# Fitting a helical minibinder to BetI

This site on BetI, a transcriptional regulator from Gammaproteobacteria, posed a problem of mixed chemistry. A binder had to cover a helical patch of leucine, isoleucine and glycine while accommodating the polar groups around it, including several basic side chains and a loop aspartate.

Target sequence: MVAGSATVGRRALAKEQRRQQLIDATIKCIAKKGLSSTTLADVAKEAGLSQGIVNLHFDSKDNLLYETLRYVSEDYDKQFMATYAQTSADPAACLLALIKMDLQPSICDAKKLAVWFAFWSEVKAVPTYQKLCAARERKYDDVLVDLAARIIDDGGYEDADASLVAKALGSLTDGLWLSCLVDPKSFDRQVALNTVKSYLRGIFPDHYLREPTA

Starting minibinder, 91 residues: SKEEKMEDLIKEFEKIAKFLMKLIEKAAKYANEKELRVIKRVIEFMEEQKEEFLKASKEGNVEKMEEIAKIMFDLMQEFYMLYVKEIEEKE

A model of the two together, with the target as the first chain:
């Protein structure tokens, strides 16, 4: 019984490790040559595996790509929720912490951003990508709206609209991601962060003229 | 010779395909719905590789024949490890 349980656990782990190996290889292929140009043969070569093994673990190229998008989205969500959980008691600190997370080297990296923008460029042609990406955007937007609304209420910013603030922040960070992707050598993370802080100080001066401590 | 090598590859490919089908049959007896979908996909891929192997054989393309045989062998080994080994250990 114990030996059988350990053996089953090792096989389930080995299968999951194989799938992750193929997902990681797919990310590299997409970053190098784009979504449409990536083939199962490319992924197999990148992973150091035969194409037969790829077909054993994934239904199709479309399935592998969808599972890759799902992985990248879930990995982002994990970091997002961790940051939110650590800082949510202070909405001004939380909002700034989420922006800092978006601009961190582990997230705002030209190779990772190439994967995000590749999938985004395909959402019109691939409804399953659109559904997954839209769900993530709604979750992100909902959190920003809530944080902005709490800041507005606390500070009495009667002329501010939480939904418009959330939209502006999301658009600004997406634009900064695009800048990092297009010209990574010229991208300055501190300038990018200061851009967002400048906006926040303008709309919520009582919360951001001095940096919130979290 | 090239002809001898091609004959050996044909025999090797046929042996691999037979063994994979035996493994598939054993796995199918115990397969759940998800595993049956995997099995169907493996069968489809095997049929595609048989077609490509035949084409390579007709063209005298030994390198392609070797490549396809290796792909099928690696598939057979991986399929055994993931879907059959546990069944055989219980028997």
């Amino acid at each position: 019984m114990v030996a059988g349980s350990a053996t089953v656990g090792r096989r389930a782990l080995a299968k999951e490790q194989r799938r992750q190996q193929l997902i990681d290889a797919t990310i590299k292929c997409i970053a190098k040559k784009g979504l449409s140009s990536t083939t199962l043969a490319d992924v197999a070569k990148e992973a150091g595996l035969s194409q037969g093994i790829v077909n054993l673990h994934f239904d199709s190229k479309d399935n592998l790509l969808y599972e890759t998008l799902r992985y990248v989205s879930e990995d982002y969500d994990k970091q997002f929720m961790a940051t939110y959980a650590q800082t949510s008691a202070d909405p001004a600190a939380c909002l700034l912490a989420l922006i800092k997370m978006d601009l961190q080297p582990s997230i705002c990296d030209a190779k990772k951003l190439a994967v995000w923008f590749a999938f985004w460029s395909e959402v019109k042609a691939v409804p399953t990508y659109q559904k997954l990406c839209a769900a993530r955007e709604r979750k992100y937007d909902d959190v920003l709206v809530d944080l902005a609304a709490r800041i507005i209420d606390d500070g009495g910013y009667e002329d501010a609209d939480a939904s418009l603030v959330a939209k502006a922040l999301g658009s600004l960070t997406d634009g900064l991601w695009l800048s990092c992707l297009v010209d990574p050598k010229s991208f300055d993370r501190q300038v990018a962060l200061n851009t967002v802080k400048s906006y926040l100080r303008g709309i919520f001066p009582d919360h951001y003229l001095r940096e919130p401590t979290a | 010779s090239k002809e001898e090598k091609m004959e050996d590859l044909i025999k090797e490919f046929e042996k691999i395909a037979k063994f994979l089908m035996k493994l598939i049959e054993k796995a199918a007896k115990y397969a759940n719905e998800k595993e049956l979908r995997v099995i169907k996909r493996v069968i489809e891929f095997m049929e595609e590789q048989k077609e490509e192997f035949l084409k390579a054989s007709k063209e005298g393309n030994v390198e392609k024949m070797e490549e396809i045989a290796k792909i099928m062998f690696d598939l057979m080994q991986e399929f055994y490890m993931l879907y059959v080994k546990e069944i055989e250990e219980k028997e």

All structures and effects on binding were predicted computationally, not measured. Each mutant was built on the best design so far, called the parent, and compared with it. Below, target residues are labelled as such or as BetI's; all others belong to the binder.

## Helix 2 against the target's helix and loop

Val38Ile was predicted to stabilize the complex and became the parent. Valine had rested against target Leu56, and isoleucine kept that contact while reaching target Asp59. Nearby, Arg41 gained packing against target Asn55. The extra carbon probably improved the fit while preserving valine's branching near the backbone.

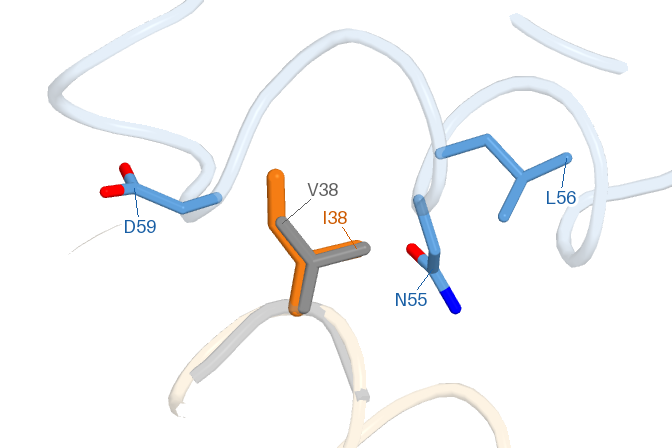
Val38Ile beside target Asn55, Leu56 and Asp59, with the old side chain gray, the new one orange and target residues blue. The close-ups each come from a single predicted structure, whose polar contacts are dashed; the text counts only contacts that most of the models share.

Phe45Gln ranked far worse and was discarded. The phenyl ring had lain against target Gln51 and Gly52, where glycine's lack of a side chain can let a flat ring approach the backbone. The mutant could not be placed reliably, so loss of that fit was only a plausible explanation.

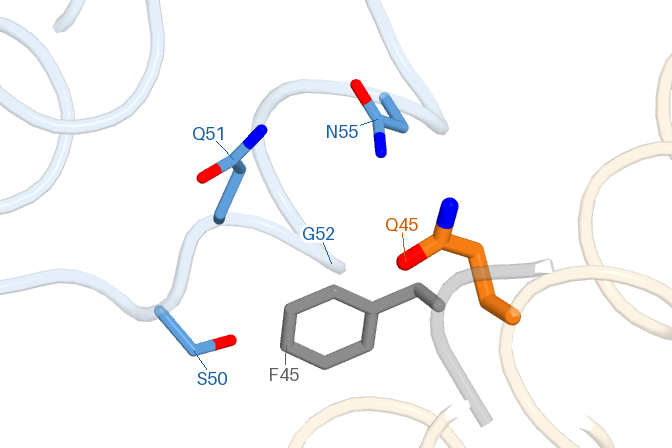
Phe45Gln with target Ser50, Gln51, Gly52 and Asn55.

## The end of helix 3

Glu89Asp left the ranking essentially unchanged, and the parent stayed. Glutamate had formed a salt bridge with target Arg11, which the shorter aspartate scarcely reached. That bridge apparently contributed little, as is common for ion pairs near water.

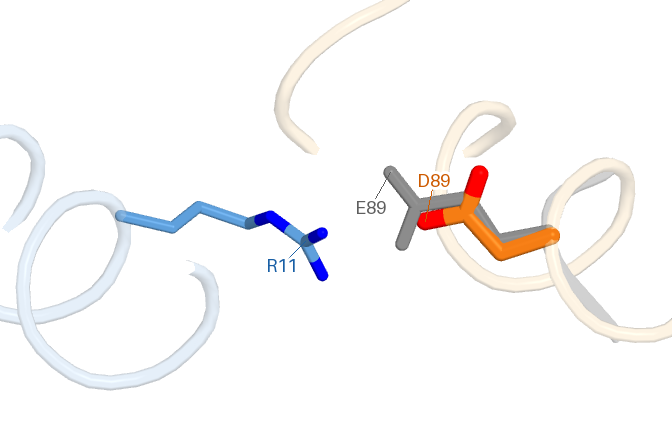
Glu89Asp with target Arg11.

Together, Leu82Pro and Lys85Met were predicted to destabilize the complex severely and were dropped. Leu82 had nestled against target Lys15, Leu56 and His57, while Lys85 sat near the like charge of target Arg11. No dependable pose emerged for the mutant. Proline lacks the backbone NH that helical hydrogen bonding needs, making it the likelier cause, although the replacements were not separated.

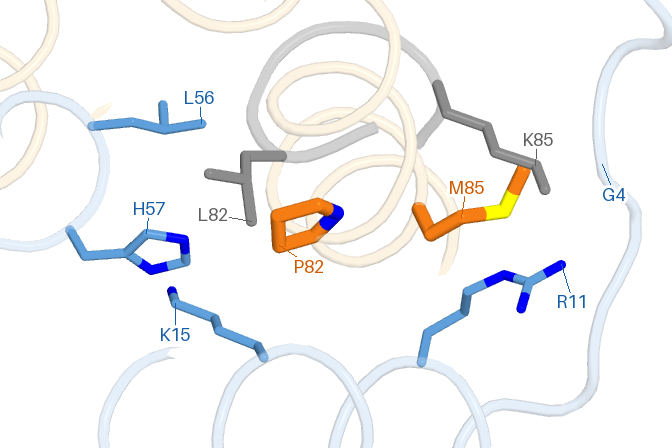
Leu82Pro and Lys85Met with target Arg11, Lys15, Leu56 and His57.

## The loop edge and the glycine patch

The mutant carrying Lys34Phe and Ile38Leu ranked lower and was not kept. Phe34 touched target Asp59 as lysine had, and Leu38 added target His57 and Phe58 to isoleucine's contacts. Val42 also met target Asn55. However, Arg41 lost its hydrogen bonds to target Asn55 and the backbone of target Phe58, suggesting that wider packing did not repay the polar losses.

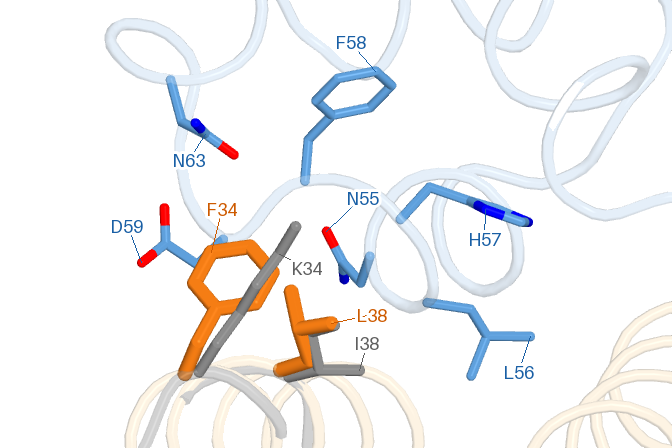
Lys34Phe and Ile38Leu with target residues Asn55 through Asp59 and Asn63.

Phe45His also ranked below the parent, which was retained. Histidine still met target Gly52 but not target Gln51. Elsewhere, Arg41 lost its bond to the backbone of target Phe58, and Glu89 its bridge to target Arg11. A smaller, more polar ring seemed to cover this patch less well.

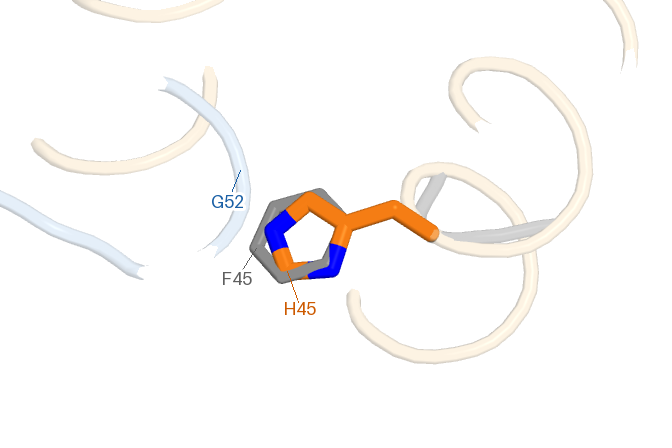
Phe45His with target Gly52, the old binder superimposed on the new pose.

## Along helix 3

Glu89Ile made no appreciable difference to the ranking and was not adopted. It exchanged the salt bridge with target Arg11 for packing against target Thr7, again suggesting that the bridge was dispensable.

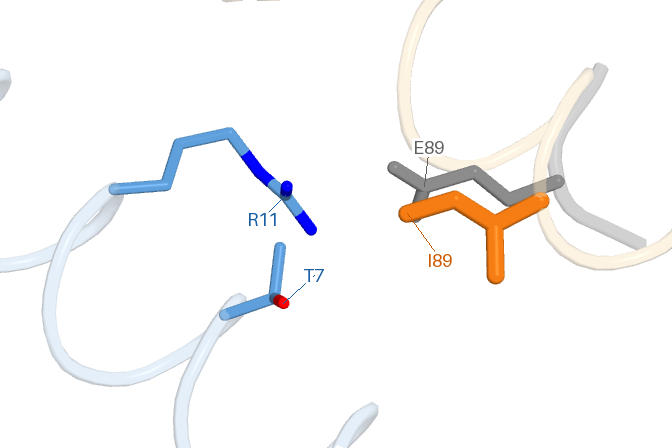
Glu89Ile with target Thr7 and Arg11.

Phe79Tyr was predicted to destabilize the complex, so phenylalanine remained. Either ring contacted target Leu56, but the surroundings shifted. Lys34 left target Asp59, Arg41 lost its bond to the backbone of target Phe58, and Asp74 replaced Ile71 against target Ser50. Accommodating the added hydroxyl may have disturbed the binder's seating.

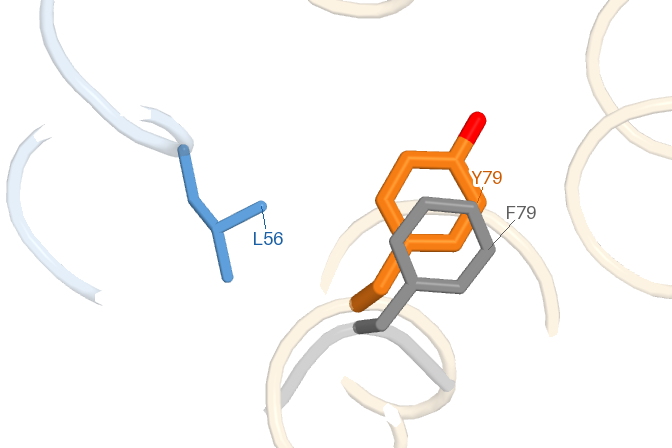
Phe79Tyr with target Leu56.

## Hydrogen bonds around the nonpolar center

Lys34Arg with Arg41Asn ranked higher, and both entered the parent. Lys34 had leaned on target Asp59, whereas Arg34 hydrogen-bonded to the backbone of target His57, despite lying near positively charged target Arg19. Asn41 gave up arginine's hydrogen bonds to BetI's Asn55 and Phe58, but still packed against target Asn55 and bonded to the backbone of target Asp59. Arg37 now packed against that aspartate. The rearranged network may have suited the loop better, though neither replacement could be credited alone.

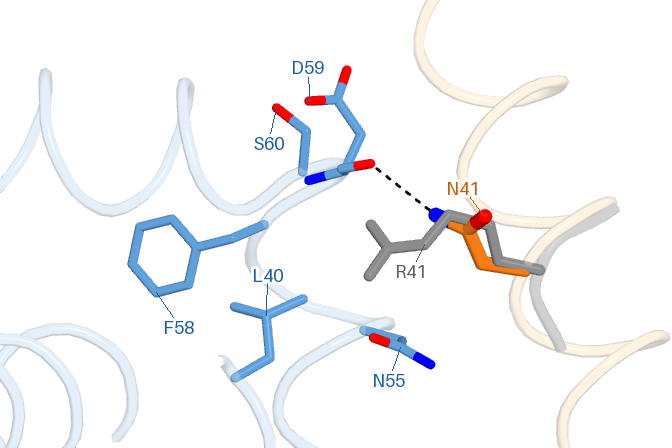
Arg41Asn with target Asn55, Phe58, Asp59 and Ser60.

Combining Phe45His with Glu78Leu gave a mutant that ranked far lower and was rejected. In the parent, Phe45 covered target Gln51 and Gly52, while Glu78 formed a salt bridge with target Arg18, hydrogen-bonded to target His57 and lay against target Ile53 and Leu56. The mutant's pose was uncertain, but leucine cannot make those polar bonds. Their loss probably compounded the cost of histidine seen in the earlier parent.

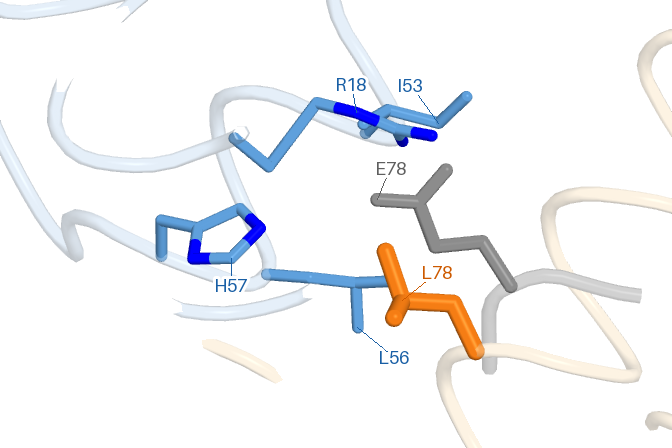
Glu78Leu with target Arg18, Ile53, Leu56 and His57.

Phe45Gln plus Tyr83Phe was predicted to destabilize the complex greatly, and neither was kept. Gln45 only grazed target Gly52. Phe83 still touched target Leu56 but lacked the hydroxyl that had bonded to its backbone. Arg34, Arg37 and Asn41 also lost contacts. Since Phe45Gln had already fared badly alone, the cost of removing the hydroxyl remained unclear.

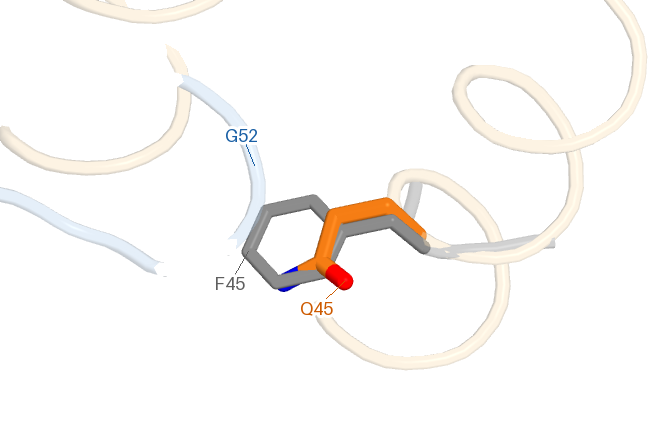
Phe45Gln with target Gly52, the old binder superimposed on the new pose.

## Near the target's arginines

Met81Glu and Lys85Ala together ranked better and were carried forward. Met81 had hardly reached target Arg11, and Lys85 had held a positive charge near it. Both Glu81 and Ala85 packed against that arginine. Removing a cation and adding an anion plausibly improved the local electrostatics, although no new salt bridge appeared and the individual contributions were unknown.

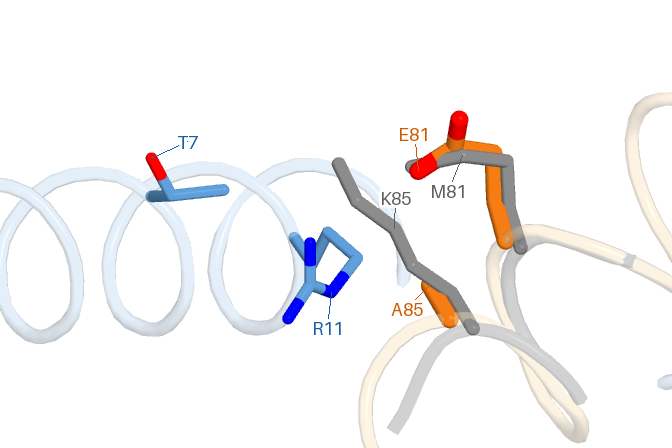
Met81Glu and Lys85Ala with target Thr7 and Arg11.

With Lys29Pro and Arg34Lys, the mutant ranked about level with the parent, which stayed. Position 29, in helix 1, had no persistent target contact in either form. Lys34 traded the bond to the backbone of target His57 for contact with target Asp59 and remained near target Arg19. Arginine therefore seemed inessential at position 34.

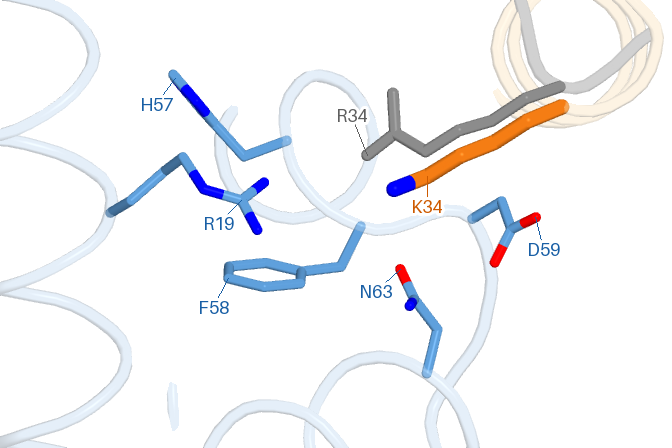
Arg34Lys with target Arg19, His57, Phe58, Asp59 and Asn63.

## Over target Gly52 and Leu56

Phe45Leu ranked much worse and was set aside. Leucine retained contact with target Gly52 but missed target Gln51, and Asn41 no longer packed against target Asn55. Alongside the glutamine and histidine results, this suggested that the patch favored a side chain that was broad and flat as well as nonpolar.

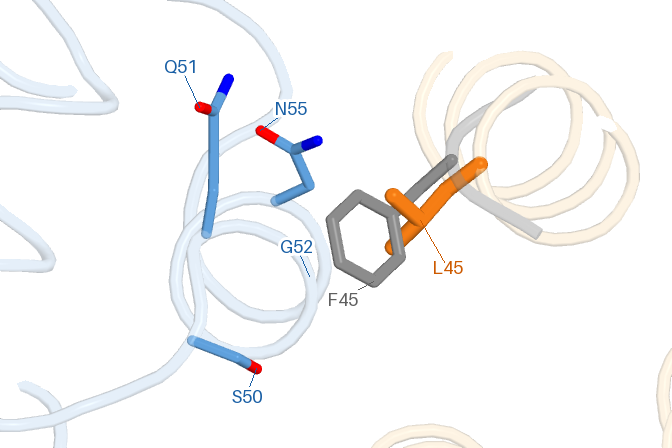
Phe45Leu with target Ser50, Gln51, Gly52 and Asn55.

The pair Phe79Met and Leu82Val was predicted to destabilize the complex and went no further. Met79 preserved the contact with target Leu56, but Val82 reached only target Lys15, losing target Leu56 and His57. Val42 gained contact with target Leu56, while Arg37 left target Asp59. Valine's shorter reach was a possible cause, though the missing ring at position 79 may also have mattered.

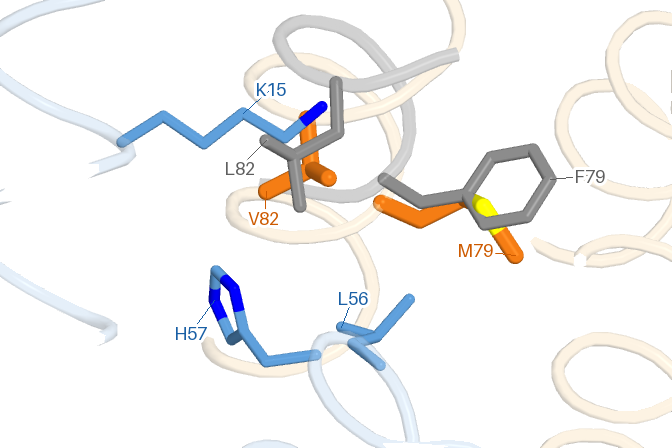
Phe79Met and Leu82Val with target Lys15, Leu56 and His57.

Leu75Ser ranked lower, leaving the parent in place. Leucine had covered target Gly52 and Leu56, whereas serine merely brushed them and target Ser50 and Ile53. The small polar side chain probably left this surface poorly packed.

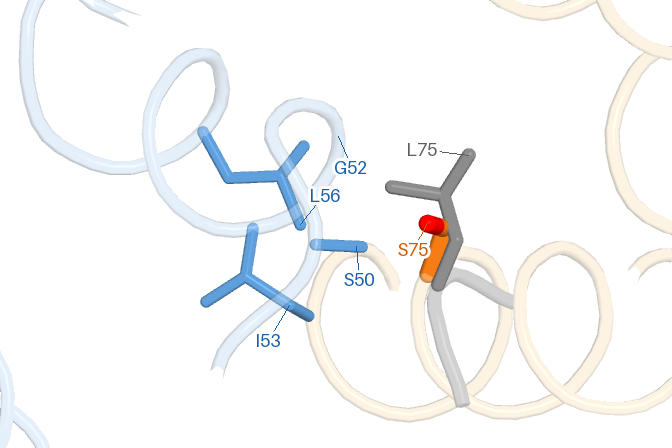
Leu75Ser with target Ser50, Gly52, Ile53 and Leu56.

## The interface as a whole

The best design carried Lys34Arg, Val38Ile, Arg41Asn, Met81Glu and Lys85Ala. It ranked far higher than the starting binder, and its interface was predicted with confidence.

Final sequence: SKEEKMEDLIKEFEKIAKFLMKLIEKAAKYANERELRIIKNVIEFMEEQKEEFLKASKEGNVEKMEEIAKIMFDLMQEFYELYVAEIEEKE

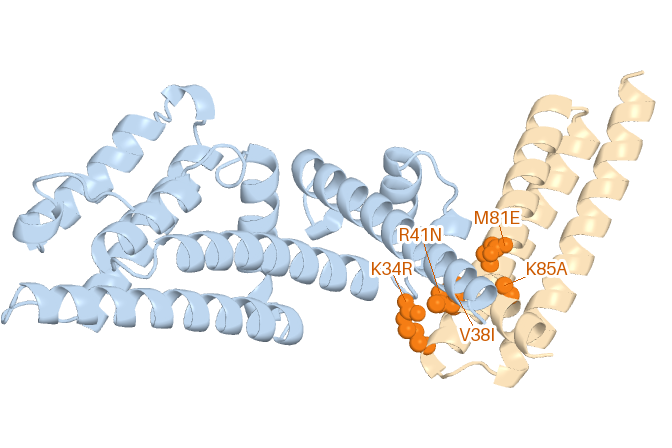
The final complex, with BetI pale blue, the binder pale orange and side chains that differ from the start as orange spheres.

The predictions favored a nonpolar center built from helices 2 and 3, with Phe45 over target Gln51 and Gly52, and Ile38, Leu75, Phe79 and Leu82 around target Leu56. At its border, Glu78 paired with target Arg18 and His57, and Tyr83 bonded to the target backbone, although neither was tested alone. The favored design met the loop with polar side chains at positions 34, 37 and 41, and faced target Arg11 with an acid at 81 and a small neutral residue at 85. Position 89 was tolerant, and 34 appeared to accept lysine or arginine.

The predictions argued against smaller or more polar side chains at 45 and 75, and against a hydroxyl at 79. On the less certain evidence of paired replacements, they also discouraged proline or valine at 82, leucine at 78, Phe34 combined with Leu38, and a positive charge beside target Arg11.